# Reshaping a nanobody against an alphaproteobacterial toxin

The target was a toxin from Alphaproteobacteria, possibly a single domain of the full protein. Its binding site spanned a helix, the following loop and a strand, with charged side chains around a hydrophobic patch.

Target sequence: MAEYRLSERTRADLIDIYDFTESRFGKYQAEAYYAGLIRSFGLLADFPLIGQQVDELAAGYRRFRFQSHLIFYTVQPDHVEIRAILHGAQDIRPQLFD

Starting nanobody: QVQLVESGGRLVQTGGSLRLSCAASGDTSYIDLMGWFRQAPGKEREFVAAIRLDDGTTYYADSVAGRFTISRDNAKNTVALQMNSLKPEDTAIYYCAAQTVDYGGNRRKYWGQGTQVTVSS

Modelled complex:
């Protein structure tokens, strides 16, 4: 059964992304971008292997791009776990996943 | 209940461009997502690009971002993949894929038979 779950880190990332987008571009843009992220989680649940393996960053992690952000997730027996959402322009290092 | 027919695969030179097309027929009213996957010899099938048919949201694999563009024609239930700056690594069989969601929330995935793209050096 294809389901997704959000880690506590991901919940915090979503809040930060929403607040940043709203402050810079307004409420409509923030809501649209948030909805796009949520739909991406559904896509990952339906196609768990769609993201690129990034074991060099963290064992078992996969990465999938939505616009300016990279969604990091792991595949579990009955769901995908969304682990973090990071901006694609930042310096992404293994320590970010501790 | 959905048939997918790809077209446009052929031999092209490195740096060249190619446009693939995929037409959906049958019970197409439930299709919510169409896209492309590819499979090179000895490798697993990998994601290339997808587009949501309701709002036009696109997704791309990192390996093709900036070089490939997926687009749609909802009136014809057709998606296209414009491939620019082709590399030998893009050589693969390209499969069209579609996902349907019915009234009960049941998801089904459909695949085309594939079209061969070969990029020569």
């Amino acid at each position: 059964m294809a389901e997704y779950r959000l880690s506590e880190r991901t919940r915090a990332d979503l809040i930060d992304i929403y607040d940043f987008t709203e402050s810079r571009f307004g409420k409509y843009q923030a809501e649209a971008y948030y909805a796009g992220l949520i739909r991406s989680f559904g896509l990952l649940a339906d196609f768990p292997l769609i993201g690129q393996q990034v074991d060099e960053l963290a064992a078992g992690y996969r990465r999938f791009r939505f616009q300016s952000h990279l969604i990091f997730y792991t595949v579990q027996p009955d769901h995908v776990e969304i682990r973090a959402i990071l901006h694609g322009a930042q310096d992404i290092r293994p320590q970010l996943f501790d | 209940q959905v048939q997918l027919v790809e077209s446009g695969g052929r031999l092209v030179q490195t740096g060249g461009s190619l446009r693939l097309s995929c037409a959906a027929s049958g019970d197409t009213s439930y299709i919510d997502l169409m896209g492309w996957f590819r499979q090179a010899p000895g490798k697993e099938r990998e994601f290339v690009a997808a587009i949501r048919l309701d709002d036009g949201t696109t997704y791309y694999a990192d390996s093709v971002a900036g070089r490939f563009t997926i687009s749609r024609d909802n009136a014809k239930n057709t998606v296209a993949l414009q491939m620019n700056s082709l590399k030998p690594e893009d050589t693969a069989i390209y499969y069209c894929a579609a996902q349907t969601v019915d009234y009960g929330g049941n998801r089904r995935k459909y695949w085309g038979q594939g079209t061969q793209v070969t990029v020569s050096s």

Residues are numbered sequentially along each chain, without an antibody numbering scheme. All structures were computed, and each change in binding reflects a prediction model's assessment of the interface rather than a measurement.

In the starting model, the nanobody's CDR2 loop met target Arg39 through Arg52, Asp54 and Asp55, while its Tyr59 lay against target Leu43 and Phe64. CDR3 residues Gln99, Arg107 and Lys109 gathered around target Asp46. In the framework, Phe37 touched target Phe47, the nanobody's own Phe47 covered target Ile50 and Phe64, and Asp62 paired with target Arg63 and Arg65.

## CDR2 and the target helix

The first mutant, Arg52Tyr + Thr57Lys, was expected to reduce affinity relative to the starting design, which remained the incumbent, or best design so far. Arg52 had leaned on target Arg39 and hydrogen-bonded to its backbone despite their like charges, while Thr57 had grazed target Phe66. The mutant could not be placed reliably, so repulsion between Lys57 and target Arg39 was only a possible explanation.

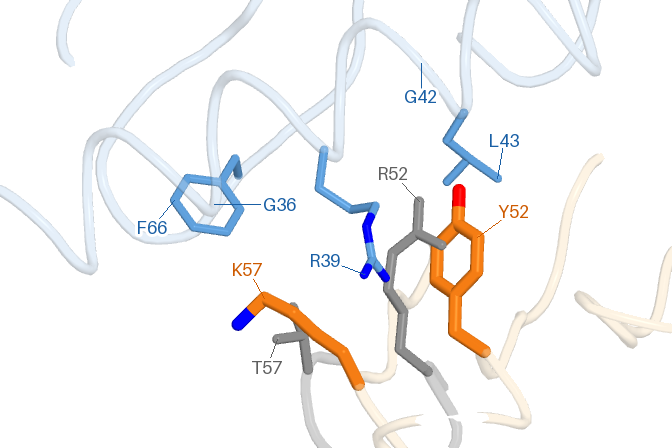
Arg52Tyr + Thr57Lys near target Arg39, Leu43 and Phe66, with old side chains in gray, new ones in orange and target residues in blue. In every panel, a dashed line is a polar contact in that particular model; the description keeps to bonds found in a majority of the models.

Asp54Gly + Asp55Ser was predicted to reduce affinity sharply. Both aspartates had formed salt bridges with target Arg39, which neither glycine nor serine can do. No dependable pose emerged, but the result suggested that negative charge near this arginine mattered, without showing which aspartate mattered more.

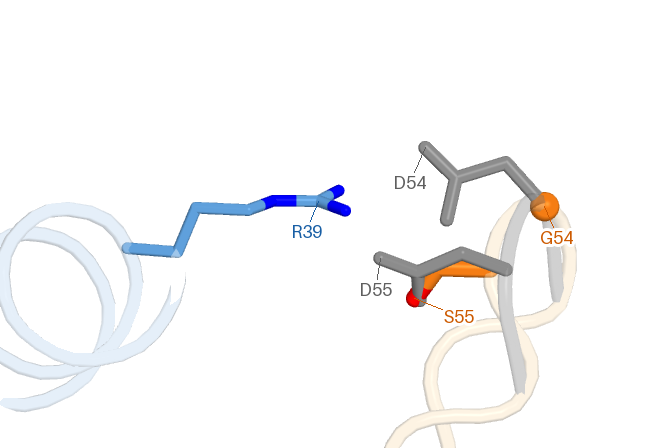
Asp54Gly + Asp55Ser beside target Arg39, with the mutant laid onto the earlier design's pose.

For Tyr59Arg + Lys109Arg, the expectation was reduced affinity. Tyr59 had rested on target Leu43 and Phe64, and Lys109 had lain along target Phe47 while hydrogen-bonding to the backbone of target Asp46. The new geometry was uncertain, although a charged arginine seemed a poor substitute for a ring on a hydrophobic surface.

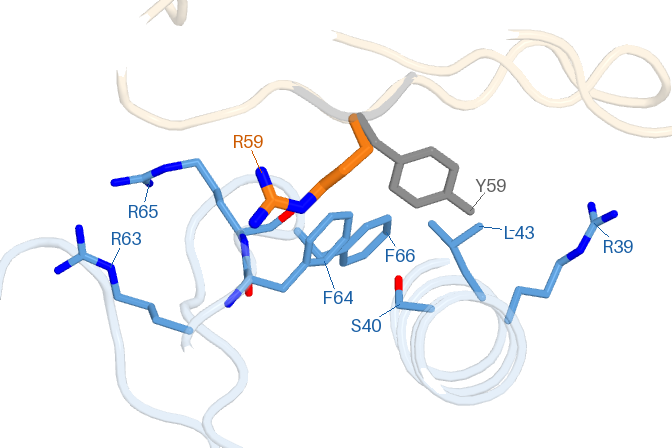
Tyr59Arg overlaid on the earlier pose, near target Arg39, Leu43 and Phe64.

Tyr59Gly + Lys109Arg was expected to reduce affinity greatly, and again gave no trustworthy complex. Because it shared Lys109Arg with the previous mutant, the deeper loss pointed to position 59. Arginine may have offered some nonpolar surface to target Leu43 and Phe64, whereas glycine had no side chain to cover them.

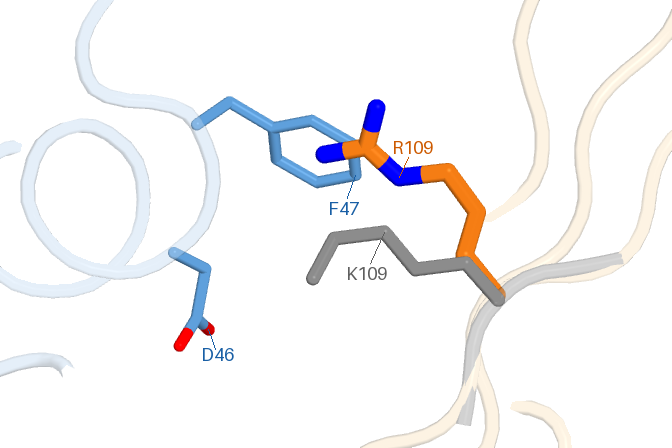
Lys109Arg beside target Asp46 and Phe47, superimposed on the earlier pose.

Arg52Gly + Tyr59Trp was expected to enhance affinity greatly. Trp59 kept the tyrosine's contacts with target Leu43 and Phe64, spread onto Arg39 and Ser40, and hydrogen-bonded to Ser40. An indole, with its broad face and polar NH, suits such a mixed surface.

Gly52 hardly reached target Arg39, but the close approach of positive charges was gone, and Asp32 in CDR1 gained a salt bridge and a backbone hydrogen bond with that arginine. Removing the long side chain plausibly made room for this pairing. The credit could not be divided, and both replacements passed into the new incumbent.

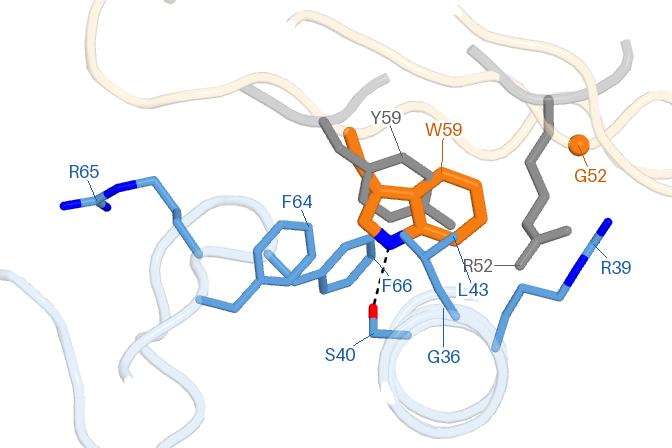
Arg52Gly + Tyr59Trp among target Arg39, Ser40, Leu43 and Phe64.

## CDR1 and the aromatic position in CDR2

Against this incumbent, Asp32Ser + Gln99Tyr was predicted to reduce affinity. Ser32 made no lasting contact where the aspartate had held target Arg39. Tyr99 gave up the glutamine's hydrogen bond and packing with target Asp46 and settled on target Phe47, which lost its contact with nanobody Phe37. The new ring may simply have displaced an existing one, at the cost of a polar interaction.

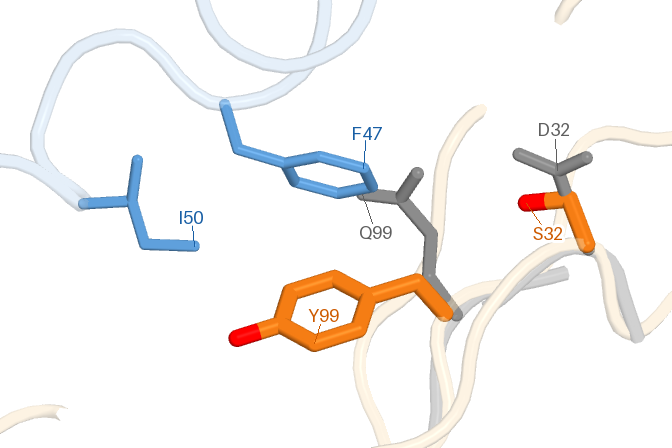
Asp32Ser + Gln99Tyr with target Phe47 and Ile50, the old binder laid onto the new pose.

A large reduction in affinity was expected from Thr57Pro + Trp59Phe. Phenylalanine is smaller than tryptophan and cannot hydrogen-bond to target Ser40. Thr57 had made little contact, but proline restricts the backbone and may have distorted CDR2. Without a reliable pose, neither explanation could be checked.

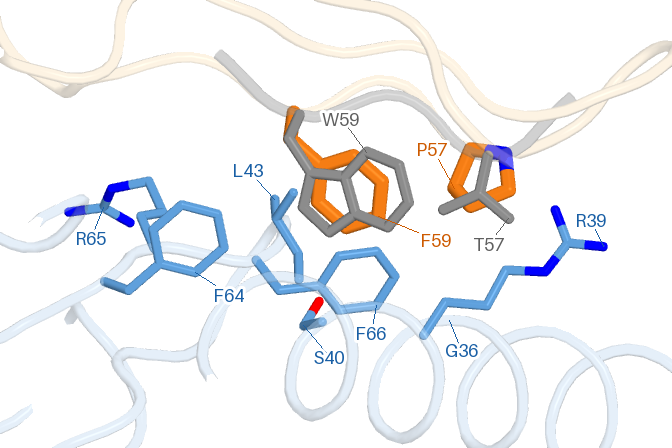
Thr57Pro + Trp59Phe near target Ser40, Leu43, Phe64 and Phe66.

Asp55Gln + Trp59Glu was predicted to reduce affinity severely. It removed the charge that Asp55 had paired with target Arg39 and put a carboxylate where the indole had covered target Leu43 and Phe64. The mutant's placement was doubtful, but burying a charge against those residues would probably be costly.

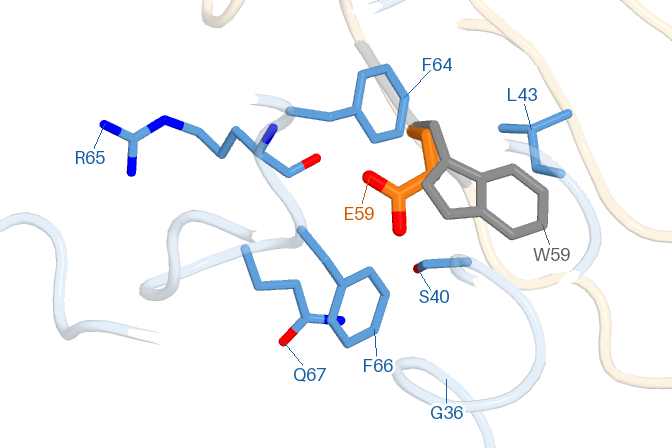
Trp59Glu laid onto the earlier pose, near target Ser40, Leu43 and Phe64.

With Asp32Gly + Trp59Tyr, expected affinity fell steeply. Glycine could not keep the salt bridge to target Arg39, and tyrosine had covered less of the helix in the starting model than tryptophan later did. No convincing complex was obtained, though the pair seemed to undo the incumbent's recent gains.

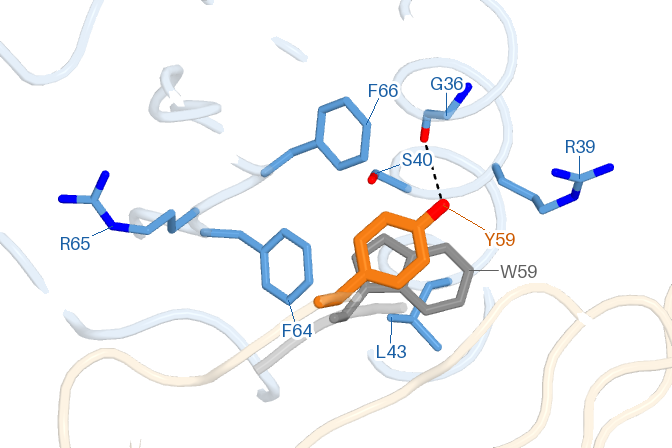
Trp59Tyr with target Arg39, Ser40, Leu43 and Phe64.

Leu53Trp + Thr57Leu was expected to enhance affinity, and became the incumbent. Where threonine had only brushed target Phe66, Leu57 nestled against both Phe66 and Arg39, whose aliphatic stem can accept hydrophobic packing. Trp53 remained as marginal to target Arg39 as the leucine before it. The contacts thus pointed to position 57, although no mutant separated the replacements.

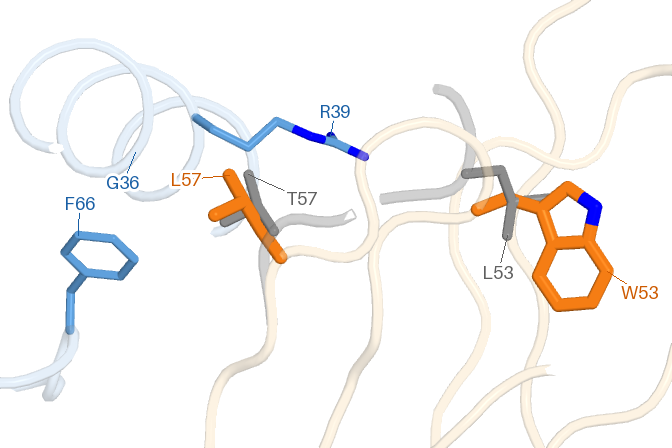
Leu53Trp + Thr57Leu beside target Gly36, Arg39 and Phe66.

## CDR3 and the surface from Arg39 to Phe47 on the target

Trp59Tyr + Gln99Lys was predicted to reduce affinity markedly. Tyr59 hydrogen-bonded to the backbone of target Gly36 and touched Arg39, Phe64 and Phe66, but abandoned Ser40 and Leu43. Lys99 exchanged a hydrogen bond to target Asp46 for a salt bridge and left target Phe47. Nanobody Leu33 also lost that phenylalanine as Trp111 gained it, and Leu57 came away from target Arg39. The new interactions apparently did not repay the lost packing.

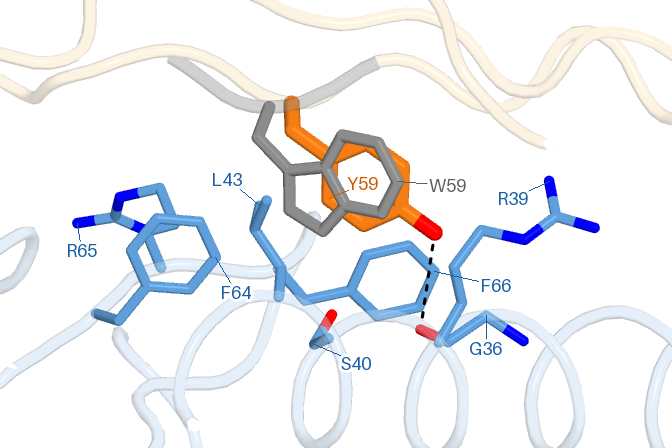
Trp59Tyr among target Gly36, Arg39, Phe64 and Phe66.

Asp32Glu + Lys109Arg brought a large drop in expected affinity, even though both charges were conserved. Glu32 retained the salt bridge to target Arg39, but lost the backbone hydrogen bond and came near the like charge of target Asp46. Arg109 still lay on target Phe47 but no longer bonded to the Asp46 backbone. Side-chain length and shape seemed to matter at one or both positions.

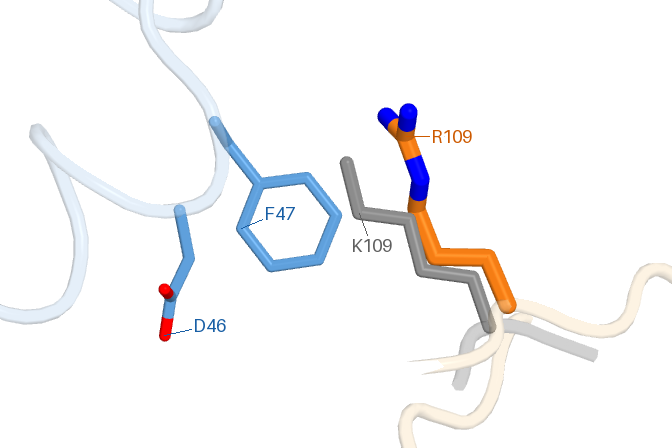
Lys109Arg next to target Asp46 and Phe47.

The mutant Trp59Tyr + Lys109Pro was expected to reduce affinity substantially. Tyr59 hydrogen-bonded to target Arg39 and lay against it and Phe66, leaving Ser40, Leu43 and Phe64. Pro109 touched target Asp46 and Phe47 but had no donor for the lysine's hydrogen bond.

Elsewhere, target Arg39 lost its backbone hydrogen bond with nanobody Asp32 and its packing with Leu57, and nanobody Leu33 left target Phe47. Nanobody Glu44, Gln99 and Arg107 found new polar partners in target Arg62, Gly42 and Ala2, respectively, suggesting that the whole interface had shifted.

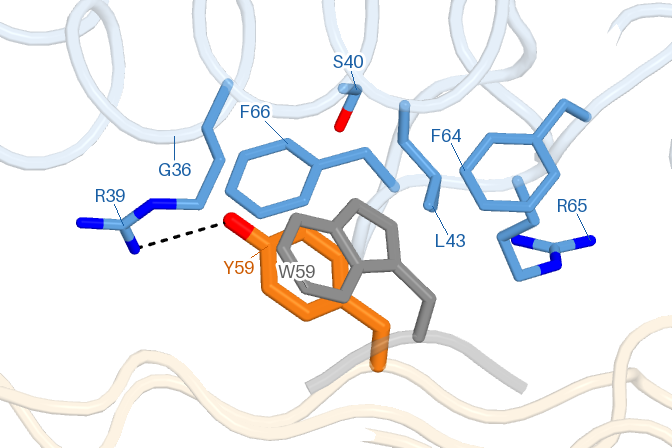
Trp59Tyr shown with target Arg39, Leu43, Phe64 and Phe66.

For Leu57Ile + Gln99Leu, the prediction was enhanced affinity, and both replacements were carried forward. Ile57 stayed against target Arg39 but lost Phe66. Leu99 rested on target Asp46, without the glutamine's hydrogen bond or its contact with target Phe47, where nanobody Trp111 took over from Leu33. These contacts did not readily explain the gain.

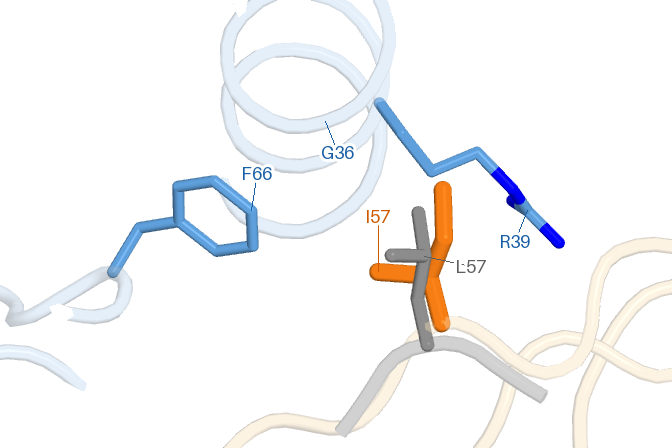
Leu57Ile near target Gly36, Arg39 and Phe66.

## The rim around target Arg39 and Phe66

Ile57Phe + Thr58Ser was expected to leave affinity about the same, so the incumbent stood. Phe57 kept target Arg39 and added Ala35, Gly36 and Phe66, and nanobody Trp59 also reached Phe66. Ser58, like threonine, merely skimmed that ring. Broader contact here brought no evident benefit.

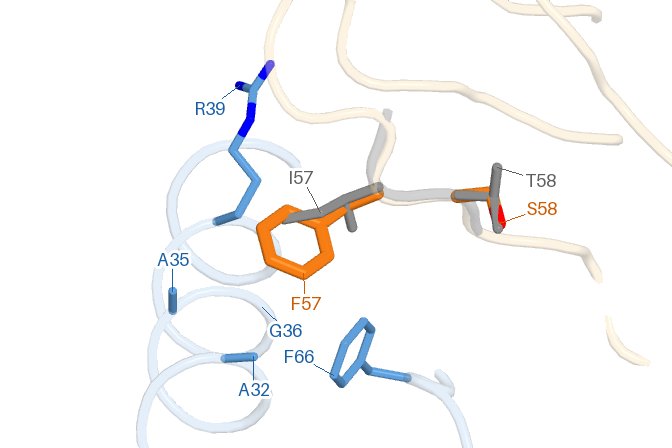
Ile57Phe + Thr58Ser with target Ala35, Gly36, Arg39 and Phe66.

Leu33Asn + Gly52Glu was predicted to reduce affinity. Leu33 had sat against target Leu43, whereas the polar Asn33 made only glancing contact with target Leu43 and Phe47. Glu52 pressed against target Arg39 and formed a salt bridge, but nanobody Asp32 lost its own salt bridge and backbone hydrogen bond there. Together with the starting arginine and the earlier tyrosine, this suggested that bulk at position 52 obstructed Asp32, whatever its charge.

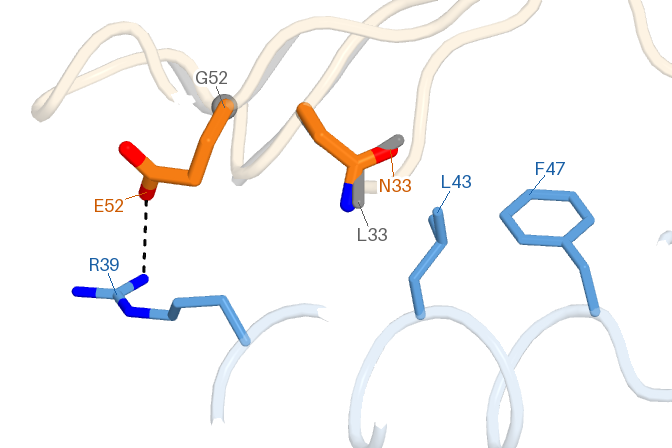
Leu33Asn + Gly52Glu near target Arg39, Leu43 and Phe47.

With Ile57Val + Thr58Gln, expected affinity was essentially unchanged, and neither replacement was kept. Val57 preserved the contact with target Arg39, against which nanobody Asp55 now also packed, while Gln58 stayed at the fringe of target Phe66. Position 57 appeared to accept hydrophobic side chains of quite different sizes.

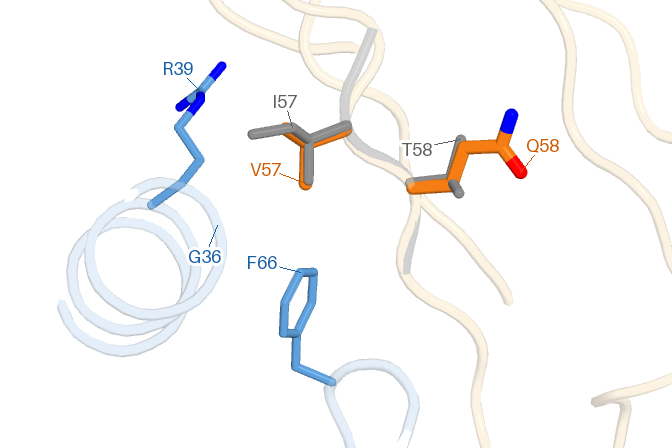
Ile57Val + Thr58Gln beside target Gly36, Arg39 and Phe66.

## The whole interface

The best design was the incumbent established by Leu57Ile + Gln99Leu. It differed from the start by Arg52Gly + Leu53Trp + Thr57Ile + Tyr59Trp + Gln99Leu, a combination expected to enhance affinity greatly, and its interface was modelled with confidence.

Final nanobody: QVQLVESGGRLVQTGGSLRLSCAASGDTSYIDLMGWFRQAPGKEREFVAAIGWDDGITWYADSVAGRFTISRDNAKNTVALQMNSLKPEDTAIYYCAALTVDYGGNRRKYWGQGTQVTVSS

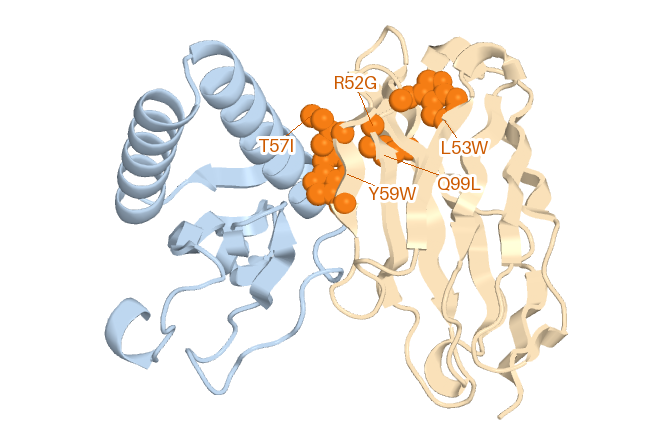
The final complex, with the target in pale blue, the nanobody in pale orange and side chains that differ from the start as orange spheres.

Because replacements came in pairs, the preferences at single positions remained inferences. The predictions favored tryptophan at nanobody position 59, spanning target Arg39, Ser40, Leu43 and Phe64 and hydrogen-bonding to the serine. Around target Arg39 they favored aspartates at 32 and 55, glycine at 52 to leave room, and a hydrophobic residue at 57. Positions 53 and 58 contributed little direct contact.

At target Asp46 and Phe47, the favored nanobody offered Leu99 for packing, Arg107 for a salt bridge and Lys109 for both packing and a hydrogen bond to the backbone. Its Leu33, Phe37, Phe47 and Trp111 covered the hydrophobic patch, and its Asp62 paired with target Arg65.

The predictions argued against smaller or charged residues at 59, bulk at 52, stripping the acidic side chains around target Arg39, and proline at 57 or 109. Even charge-preserving replacements at 32 and 109 fared poorly together, and mutants that gained a salt bridge while losing established contacts were expected to bind more weakly.